Engineer: The target is RNA pyrophosphohydrolase from Alphaproteobacteria: MSKLPYRPCVGIMLLNASNKVWIGRRAMKRSVQQDEPGSWQMPQGGIDEGEDPLPAALRELEEETGISDVEVIGQTENWLTYDLPEHLVGKALKGKYCGQKQKWFAMRYLGNDSAIDLSKAEDDEFDDWRWEDAAQLPGLIVEFKRPVYEQVVEHFAHLTA

The starting design is a 75-residue minibinder: GLANMSTDTLDLNLAVALYLYARYVSTEEGVPTEEQRRRYSARGMTPAEQRRRVKRARENILLDMAEIKAELARR

The predicted pose of the binder on its target:
């Protein structure tokens, strides 16, 4: 076997009542301060050994954003993959993975915007957030993740219209 | 802070930092790529401002990488 495995992960497209998507700004202040592309993303994270994808998605959402007042309204049926850029394979992700494979869940936020408080998150992944038009997301994510974002936006287009 | 980031978040942020660093290292030091030049010019930056931005960004990415690696090593 000549290729490293994909790291199993989940992603969450969280929608408000207006069908806009929750995105967070990665808390890498120096890189964000330079206003580089790829600062904004939907919540995502690894699936723990023995953990099913849906529980993993709910756990990651709450850990990264403090949000738990949600209803699952959709999911992708197949793993969506992205590859690390070739020169990063063996260096990024502890050198153990060639990229990530992801299951995505669409969720409806059931609370008020005022209840969203990133200081409640256990993982300081995000330092800001906003609701965003789904069509904008592929242009906001780091380039090597863009193919997955394009597929996720297309798959859930019926929920974001 | 980094201490409150999960190992998963640190690993992914390091991957993004490595990706961004490679784009800055793959060109002459302090010289924007064509893509960067177009983006910065669209924002009204002069060539001198663009070179300063690229140099500062490279320095900042290196600092981010060092801090993430140090935190991962503590775990």
């Amino acid at each position: 076997m000549s290729k490293l495995p994909y790291r199993p992960c989940v992603g969450i497209m969280l929608l408000n009542a207006s069908n806009k998507v929750w995105i967070g700004r990665r808390a890498m202040k120096r890189s964000v301060q330079q206003d580089e592309p790829g600062s904004w993303q939907m919540p995502q994270g690894g699936i723990d050994e023995g953990e099913d994808p849906l529980p993993a998605a709910l756990r990651e959402l709450e850990e990264e954003t403090g949000i738990s007042d949600v209803e699952v309204i959709g999911q992708t049926e197949n793993w969506l993959t992205y590859d690390l850029p070739e020169h990063l394979v063996g260096k990024a992700l502890k050198g153990k993975y060639c990229g990530q494979k992801q299951k995505w869940f669409a969720m409806r936020y059931l609370g008020n915007d005022s209840a969203i408080d990133l200081s409640k998150a256990e993982d300081d992944e995000f330092d800001d957030w906003r609701w965003e038009d789904a069509a904008q997301l592929p242009g906001l994510i780091v380039e090597f993740k863009r193919p997955v974002y394009e597929q996720v936006v297309e798959h859930f287009a019926h929920l974001t219209a | 802070g980094l201490a409150n980031m999960s190992t998963d978040t640190l690993d992914l942020n390091l991957a993004v930092a490595l990706y961004l660093y490679a784009r800055y290292v793959s060109t002459e030091e302090g010289v924007p790529t064509e893509e960067q030049r177009r983006r910065y010019s669209a924002r009204g930056m002069t060539p001198a401002e663009q070179r300063r931005r690229v140099k500062r960004a490279r320095e900042n990415i290196l600092l981010d990488m060092a801090e993430i690696k140090a935190e991962l090593a503590r775990r």

Where do they meet?

Analyst: The binder's opening loop and helix 1 lie against the target's acidic Asp123 to Glu125 loop. Helix 1 also reaches target Arg26, His87, Leu88, Lys94 and Val142 to Phe144. Helix 3 covers target Met28 to Gln34, and helix 2 approaches target Glu36. All structures and effects here come from comparing computed models of the interface, with nothing measured.

Engineer: Taking that design as the parent, what does p.Leu18Ile do?

Analyst: Leu18, in binder helix 1, rests against target Leu88 and Ala92. Predicted affinity falls. The candidate has no reliable placement, but branching closer to the backbone may fit this nonpolar patch less well.

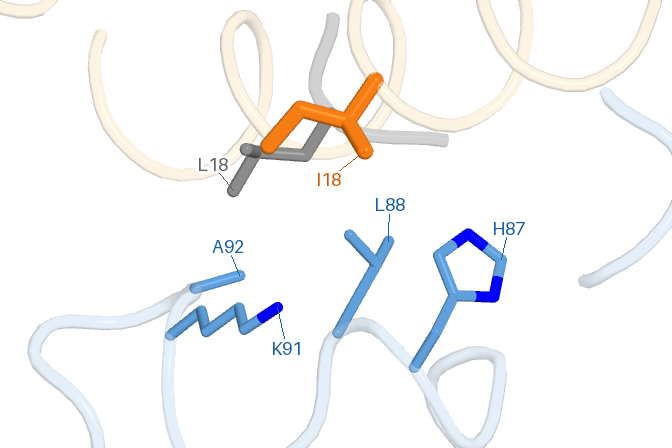
p.Leu18Ile near target Leu88 and Ala92, with the old side chain gray, the new one orange and target residues blue. Throughout, dashed lines are the polar contacts of just the one model drawn; a bond that most other predictions lack is treated as absent in the text.

Engineer: What about p.Arg56Leu with p.Asp64His?

Analyst: Both are in helix 3. Arg56 hydrogen-bonds to target Gln34, while Asp64 touches target Met28, forms a salt bridge with Arg30 and hydrogen-bonds to Ser31. Computed binding goes down sharply. The new contacts are uncertain. Losing that polar network is a plausible cause, though neither mutation can be blamed alone.

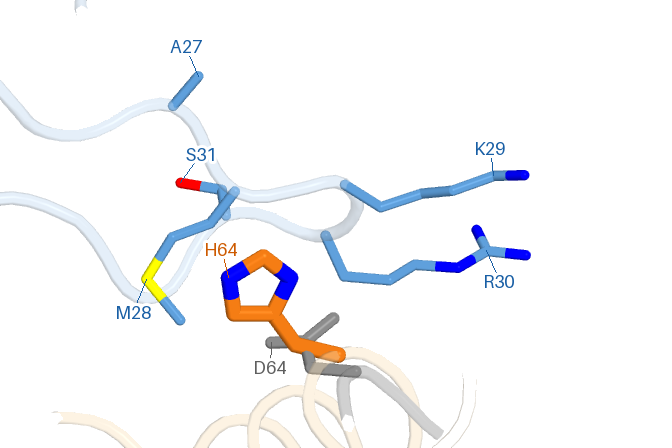
p.Asp64His beside target Met28, Arg30 and Ser31.

Engineer: And p.Asp11Glu with p.Ile68Val?

Analyst: Asp11 in helix 1 pairs with target Lys94, and Ile68 in helix 3 leans on target Met28. The combination is predicted to weaken binding. No dependable pose emerges. The longer acid might misalign the salt bridge, or the shorter valine might leave a gap.

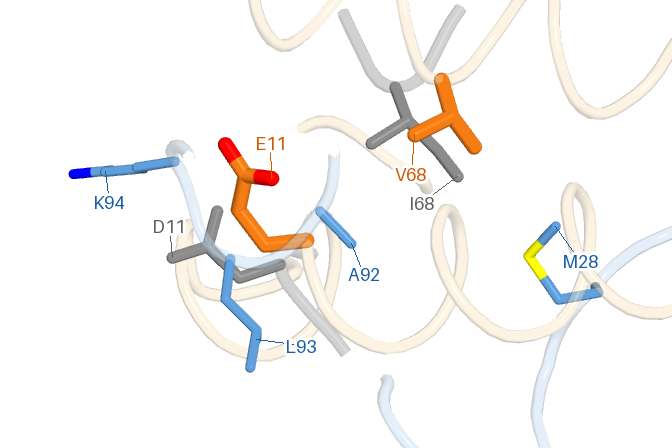
p.Asp11Glu and p.Ile68Val with target Lys94 and Met28.

Engineer: How does p.Ala57Met with p.Glu67Asp fare?

Analyst: In helix 3, Ala57 only grazes target Glu36, and Glu67 pairs with target Arg30. Predicted affinity rises, making this candidate the parent. Met57 lies against target Gln33 and Glu36, while Asp67 keeps the salt bridge. Binder Tyr40 and Arg53 gain contacts with target Glu36, and binder Asn60 bonds to the backbone of target Arg30. Methionine may fill unused space, but its contribution is not isolated.

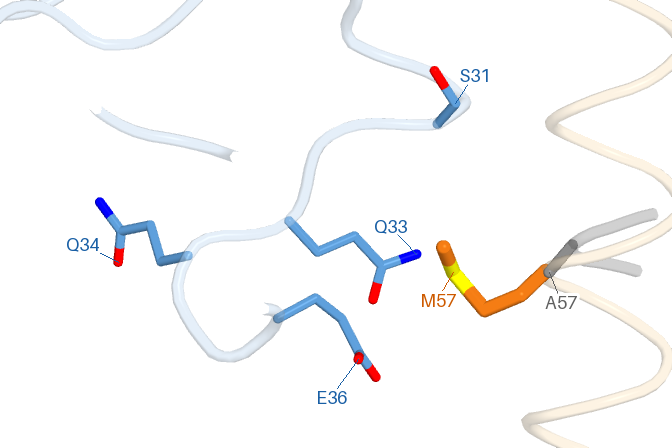
p.Ala57Met near target Ser31, Gln33 and Glu36.

Engineer: What happens with p.Val16Glu and p.Tyr19Thr?

Analyst: In helix 1, Val16 contacts target Arg26 and Val142. Tyr19 nestles against target Pro85 and Val142 to Phe144, hydrogen-bonding to Glu143. This candidate is far less likely to bind, by the model, and cannot be placed with confidence. Putting charge at a packing position and removing an aromatic ring could each be costly.

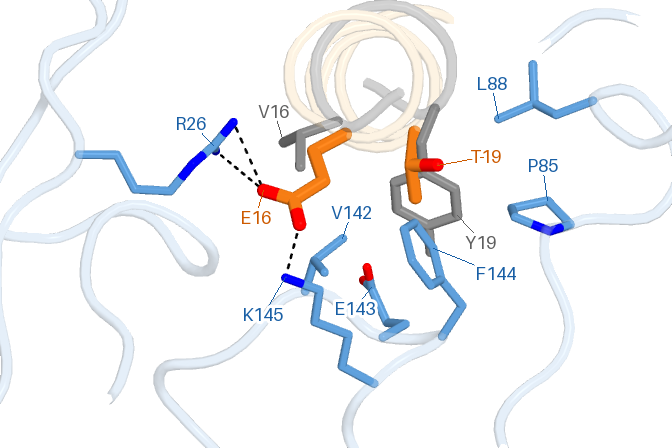
p.Val16Glu and p.Tyr19Thr among target Arg26, Pro85, Val142, Glu143 and Phe144.

Engineer: What does p.Leu12Asp do?

Analyst: Leu12 in helix 1 touches target Leu93. The mutation is computed to be favorable and is carried forward. Asp12 forms salt bridges with target Arg26 and Lys145, and binder Asn13 now meets that arginine too. Pairing with these basic residues apparently outweighs both the lost nonpolar contact and the nearby negative charge of target Glu125.

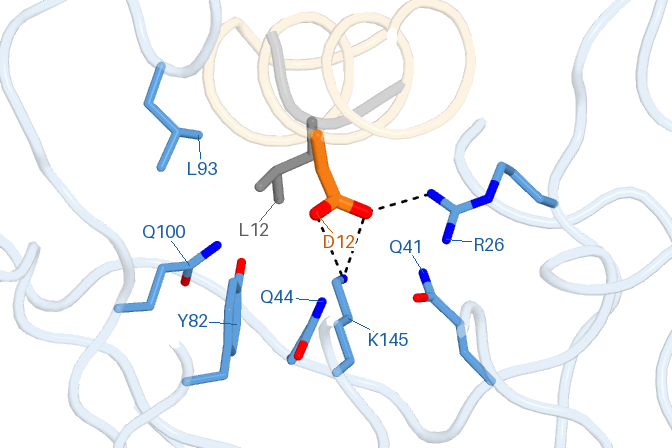
p.Leu12Asp among target Arg26, Leu93 and Lys145.

Engineer: And p.Thr9Lys together with p.Asp12His?

Analyst: Thr9 in helix 1 hydrogen-bonds to target Asp123 and Glu125, and Asp12 holds the salt bridges just described. Predicted affinity falls steeply. Lys9 pairs with target Glu60 and Glu64, but His12 makes only a hydrogen bond to target Lys145, and binder Met5 and Ser6 lose contacts with the acidic loop. The new charge pairs probably cannot replace those surrendered.

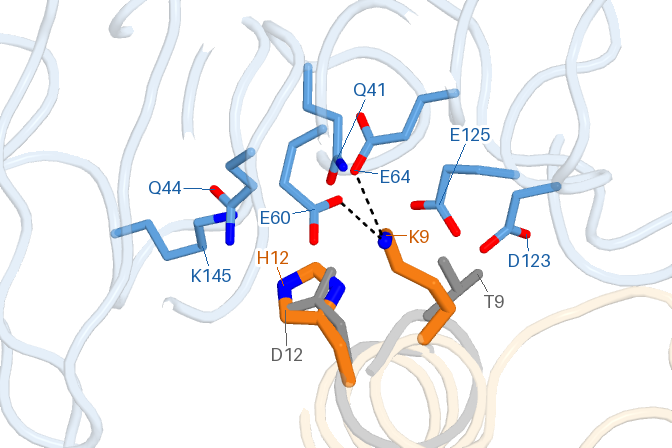
p.Thr9Lys and p.Asp12His with target Glu60, Glu64, Asp123, Glu125 and Lys145.

Engineer: How about p.Thr9Tyr?

Analyst: The parent's Thr9 links target Asp123 and Glu125. This mutation is predicted to weaken binding greatly. Tyr9 bonds to the backbone of target Glu125, binder Ser6 shifts from target Asp123 to Glu125, and binder Asp12 loses its bridge to target Arg26. The ring seems too bulky to leave its neighbors in place.

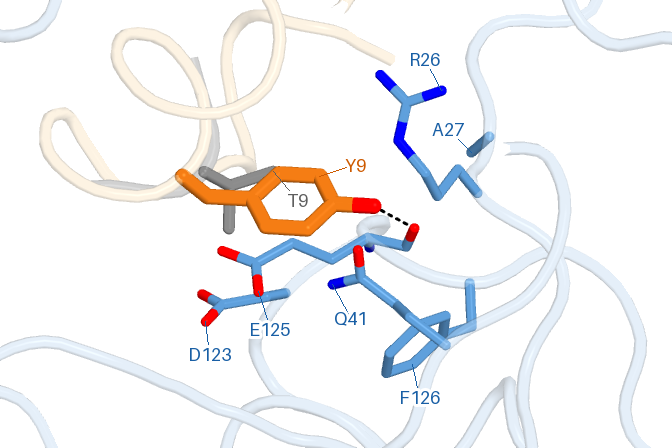
p.Thr9Tyr near target Arg26, Asp123 and Glu125.

Engineer: What comes of p.Ala22His?

Analyst: Ala22 in helix 1 sits against target His87. Computed binding is about the same, so the parent stays. His22 keeps that contact. Elsewhere, binder Asp67 gains a salt bridge with target Lys29, while helix 3 loses hydrogen bonds to target Arg30 and Ser31. The larger side chain appears tolerated without adding much.

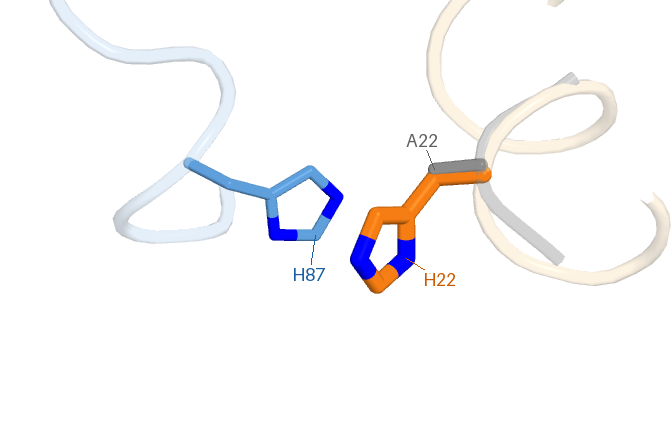
p.Ala22His beside target His87.

Engineer: What if p.Thr9Lys comes with p.Ala17Ile?

Analyst: Thr9 bonds to the target's acidic loop, and Ala17, also in helix 1, just brushes target Met28. Computed binding goes down. Lys9 again reaches target Glu60 and Glu64, adding a backbone bond to Gln44, while Ile17 scarcely meets target Ser31. Lysine's effect is not isolated, but every candidate replacing Thr9 fares worse, suggesting that a small hydroxyl side chain suits this spot.

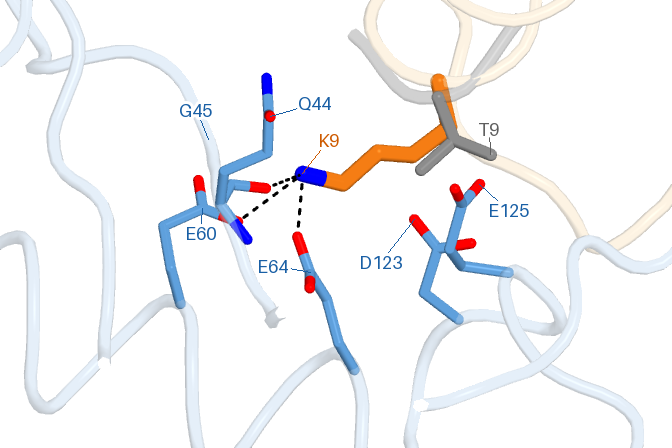
p.Thr9Lys among target Gln44, Glu60, Glu64 and Glu125.

Engineer: What about p.Ile61Gly with p.Leu72Val?

Analyst: In helix 3, Ile61 rests on target Ser31, and Leu72 has marginal contact with target Lys94. The pair is computed to be strongly unfavorable, with no trustworthy pose. Such modest contacts hardly explain that. Glycine may destabilize the helix, and both mutations could remove packing within the binder.

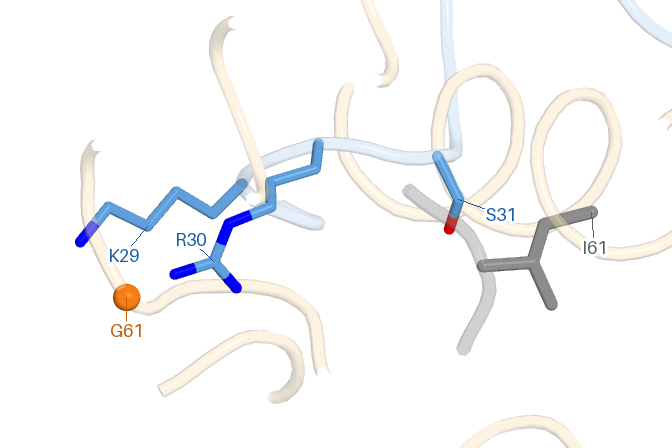
p.Ile61Gly, laid onto the parent's pose, near target Lys29, Arg30 and Ser31.

Engineer: How does p.Val25Tyr fare?

Analyst: Val25, in the loop after helix 1, has no consistent contact with the target. The mutation is predicted to strengthen binding and joins the parent. Tyr25 only skims target Glu36, which explains little. Binder Val16, Tyr19 and Met57 gain packing against target Val142, Glu143 and Gln33, respectively, although the methionine leaves Glu36. The benefit may be indirect.

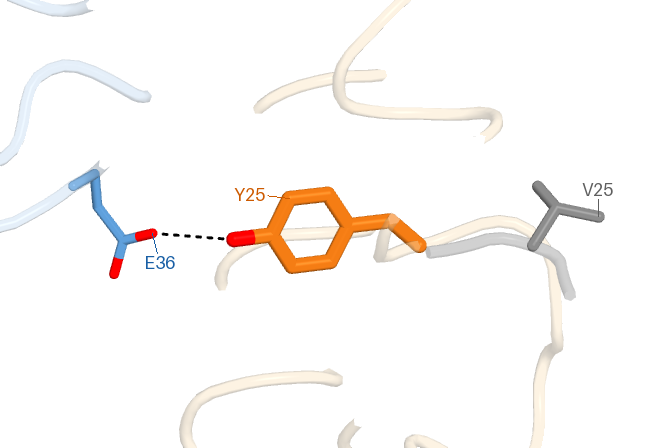
p.Val25Tyr near target Glu36.

Engineer: And p.Arg43Tyr?

Analyst: Arg43 in helix 2 forms a salt bridge with target Asp35. Predicted affinity is essentially unchanged, and the parent keeps arginine. Tyr43 lies against the same aspartate, so this charge pair seems replaceable.

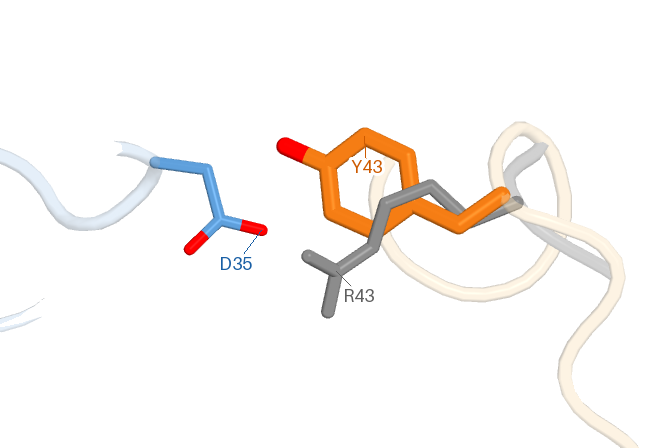
p.Arg43Tyr beside target Asp35.

Engineer: What does p.Arg53Phe do?

Analyst: Arg53 in helix 3 pairs with target Asp35 and Glu36. Computed binding holds roughly level, and the mutation is not kept. Phe53 hardly reaches target Glu36, but binder Arg43 picks up a salt bridge to it, possibly compensating.

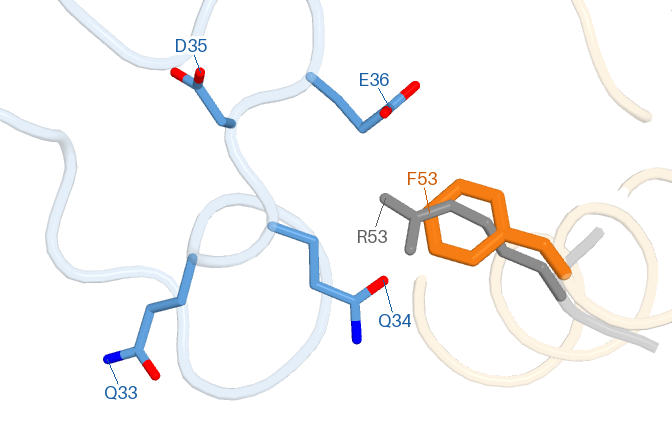
p.Arg53Phe near target Asp35 and Glu36.

Engineer: How about p.Tyr24Ile?

Analyst: In this parent, Tyr24 at the end of helix 1 lightly touches target Pro37. The candidate is less likely to bind, by the model. Ile24 makes no lasting target contact. Binder Met57 trades target Ser31 and Gln33 for Glu36, and binder Asn60 also loses that serine. The tyrosine may therefore help position helix 3.

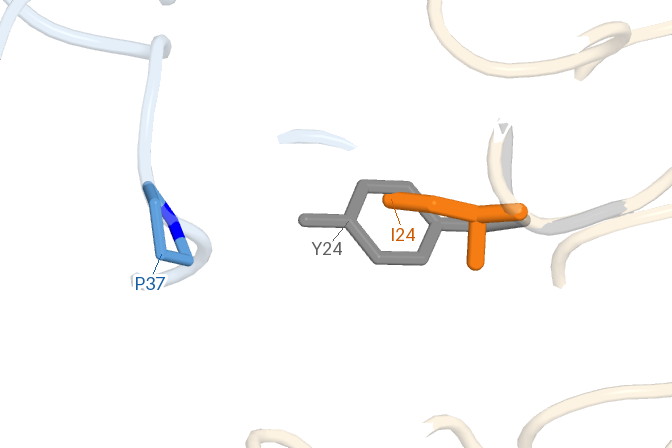
p.Tyr24Ile near target Pro37.

Engineer: What happens with p.Arg43Pro and p.Arg53Met?

Analyst: Both binder arginines pair with target Asp35, and Arg53 also with target Glu36. Predicted affinity falls. Neither replacement engages the target steadily. Since each arginine can be exchanged singly, the cost may come from losing both charges at once, or from proline disturbing helix 2.

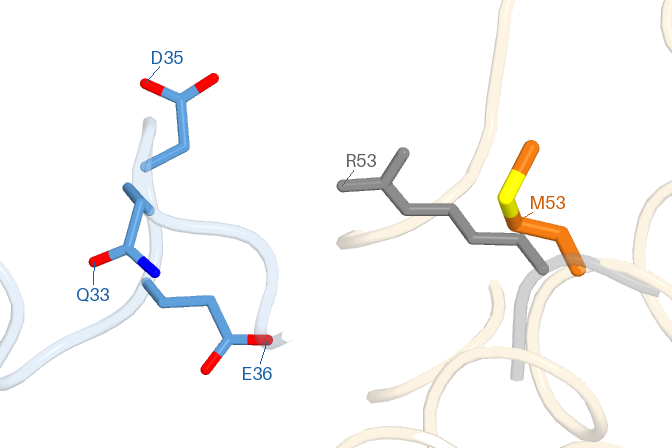
p.Arg53Met near target Gln33, Asp35 and Glu36.

Engineer: And p.Val16Trp with p.Ala17Leu?

Analyst: In helix 1, Val16 contacts target Arg26 and Val142, while Ala17 grazes target Met28. Computed binding goes up, and this candidate becomes the parent. Trp16 keeps valine's partners, adds target Met28, Ser31, Val32 and Gly38, and hydrogen-bonds to the backbone of Pro37. Binder Leu17 stays peripheral, and binder Arg39 and Tyr40 lose polar contacts with target Glu36. The indole plausibly fills a hollow that valine leaves open, though no candidate separates the two mutations.

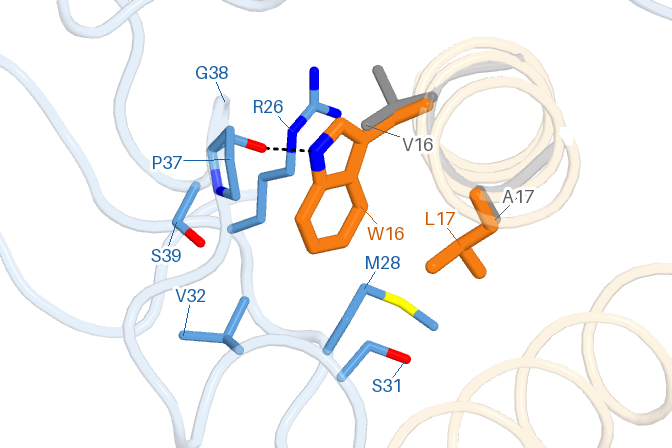
p.Val16Trp and p.Ala17Leu among target Arg26, Met28, Ser31, Val32, Pro37 and Gly38.

Engineer: Which design ranks highest overall?

Analyst: That candidate, carrying p.Leu12Asp, p.Val16Trp, p.Ala17Leu, p.Val25Tyr, p.Ala57Met and p.Glu67Asp. Its predicted binding is far better than the starting design's, and its interface is modelled with confidence. Its sequence is: GLANMSTDTLDDNLAWLLYLYARYYSTEEGVPTEEQRRRYSARGMTPAEQRRRVKRMRENILLDMADIKAELARR

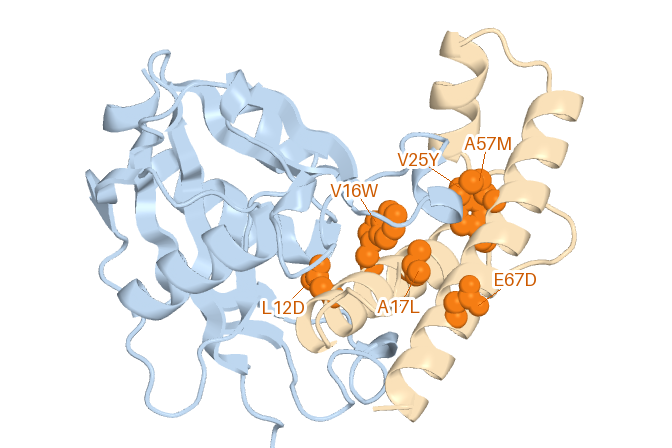
The whole final complex, with the target pale blue, the binder pale orange and side chains that differ from the start as orange spheres.

Engineer: So what does this target want from a binder?

Analyst: In helix 1, the predictions favor a small hydrogen-bonding side chain at position 9 for target Asp123 and Glu125, and an acid at 12 for target Arg26 and Lys145. They favor leucine at 18 against target Leu88 and Ala92. On the evidence of paired mutations, they also favor a large aromatic at 16, tyrosine at 19 against target Val142 to Phe144, and aspartate at 11 for target Lys94.

In helix 3, the preferred design offers Asp64 and Asp67 to target Arg30, with Met57 and Ile68 providing packing on either side. Binder Tyr24 and Tyr25 seem to support the edge of the interface near target Glu36 and Pro37. Positions 22, 43 and 53 each tolerate the aromatic replacement tried alone.

The predictions argue against long or bulky side chains at 9 and isoleucine at 18 or 24. With less certainty about the individual causes, they also disfavor an acid at 16, a small residue at 19, histidine at 12 or 64, removing both Arg43 and Arg53, and glycine or proline within the helices.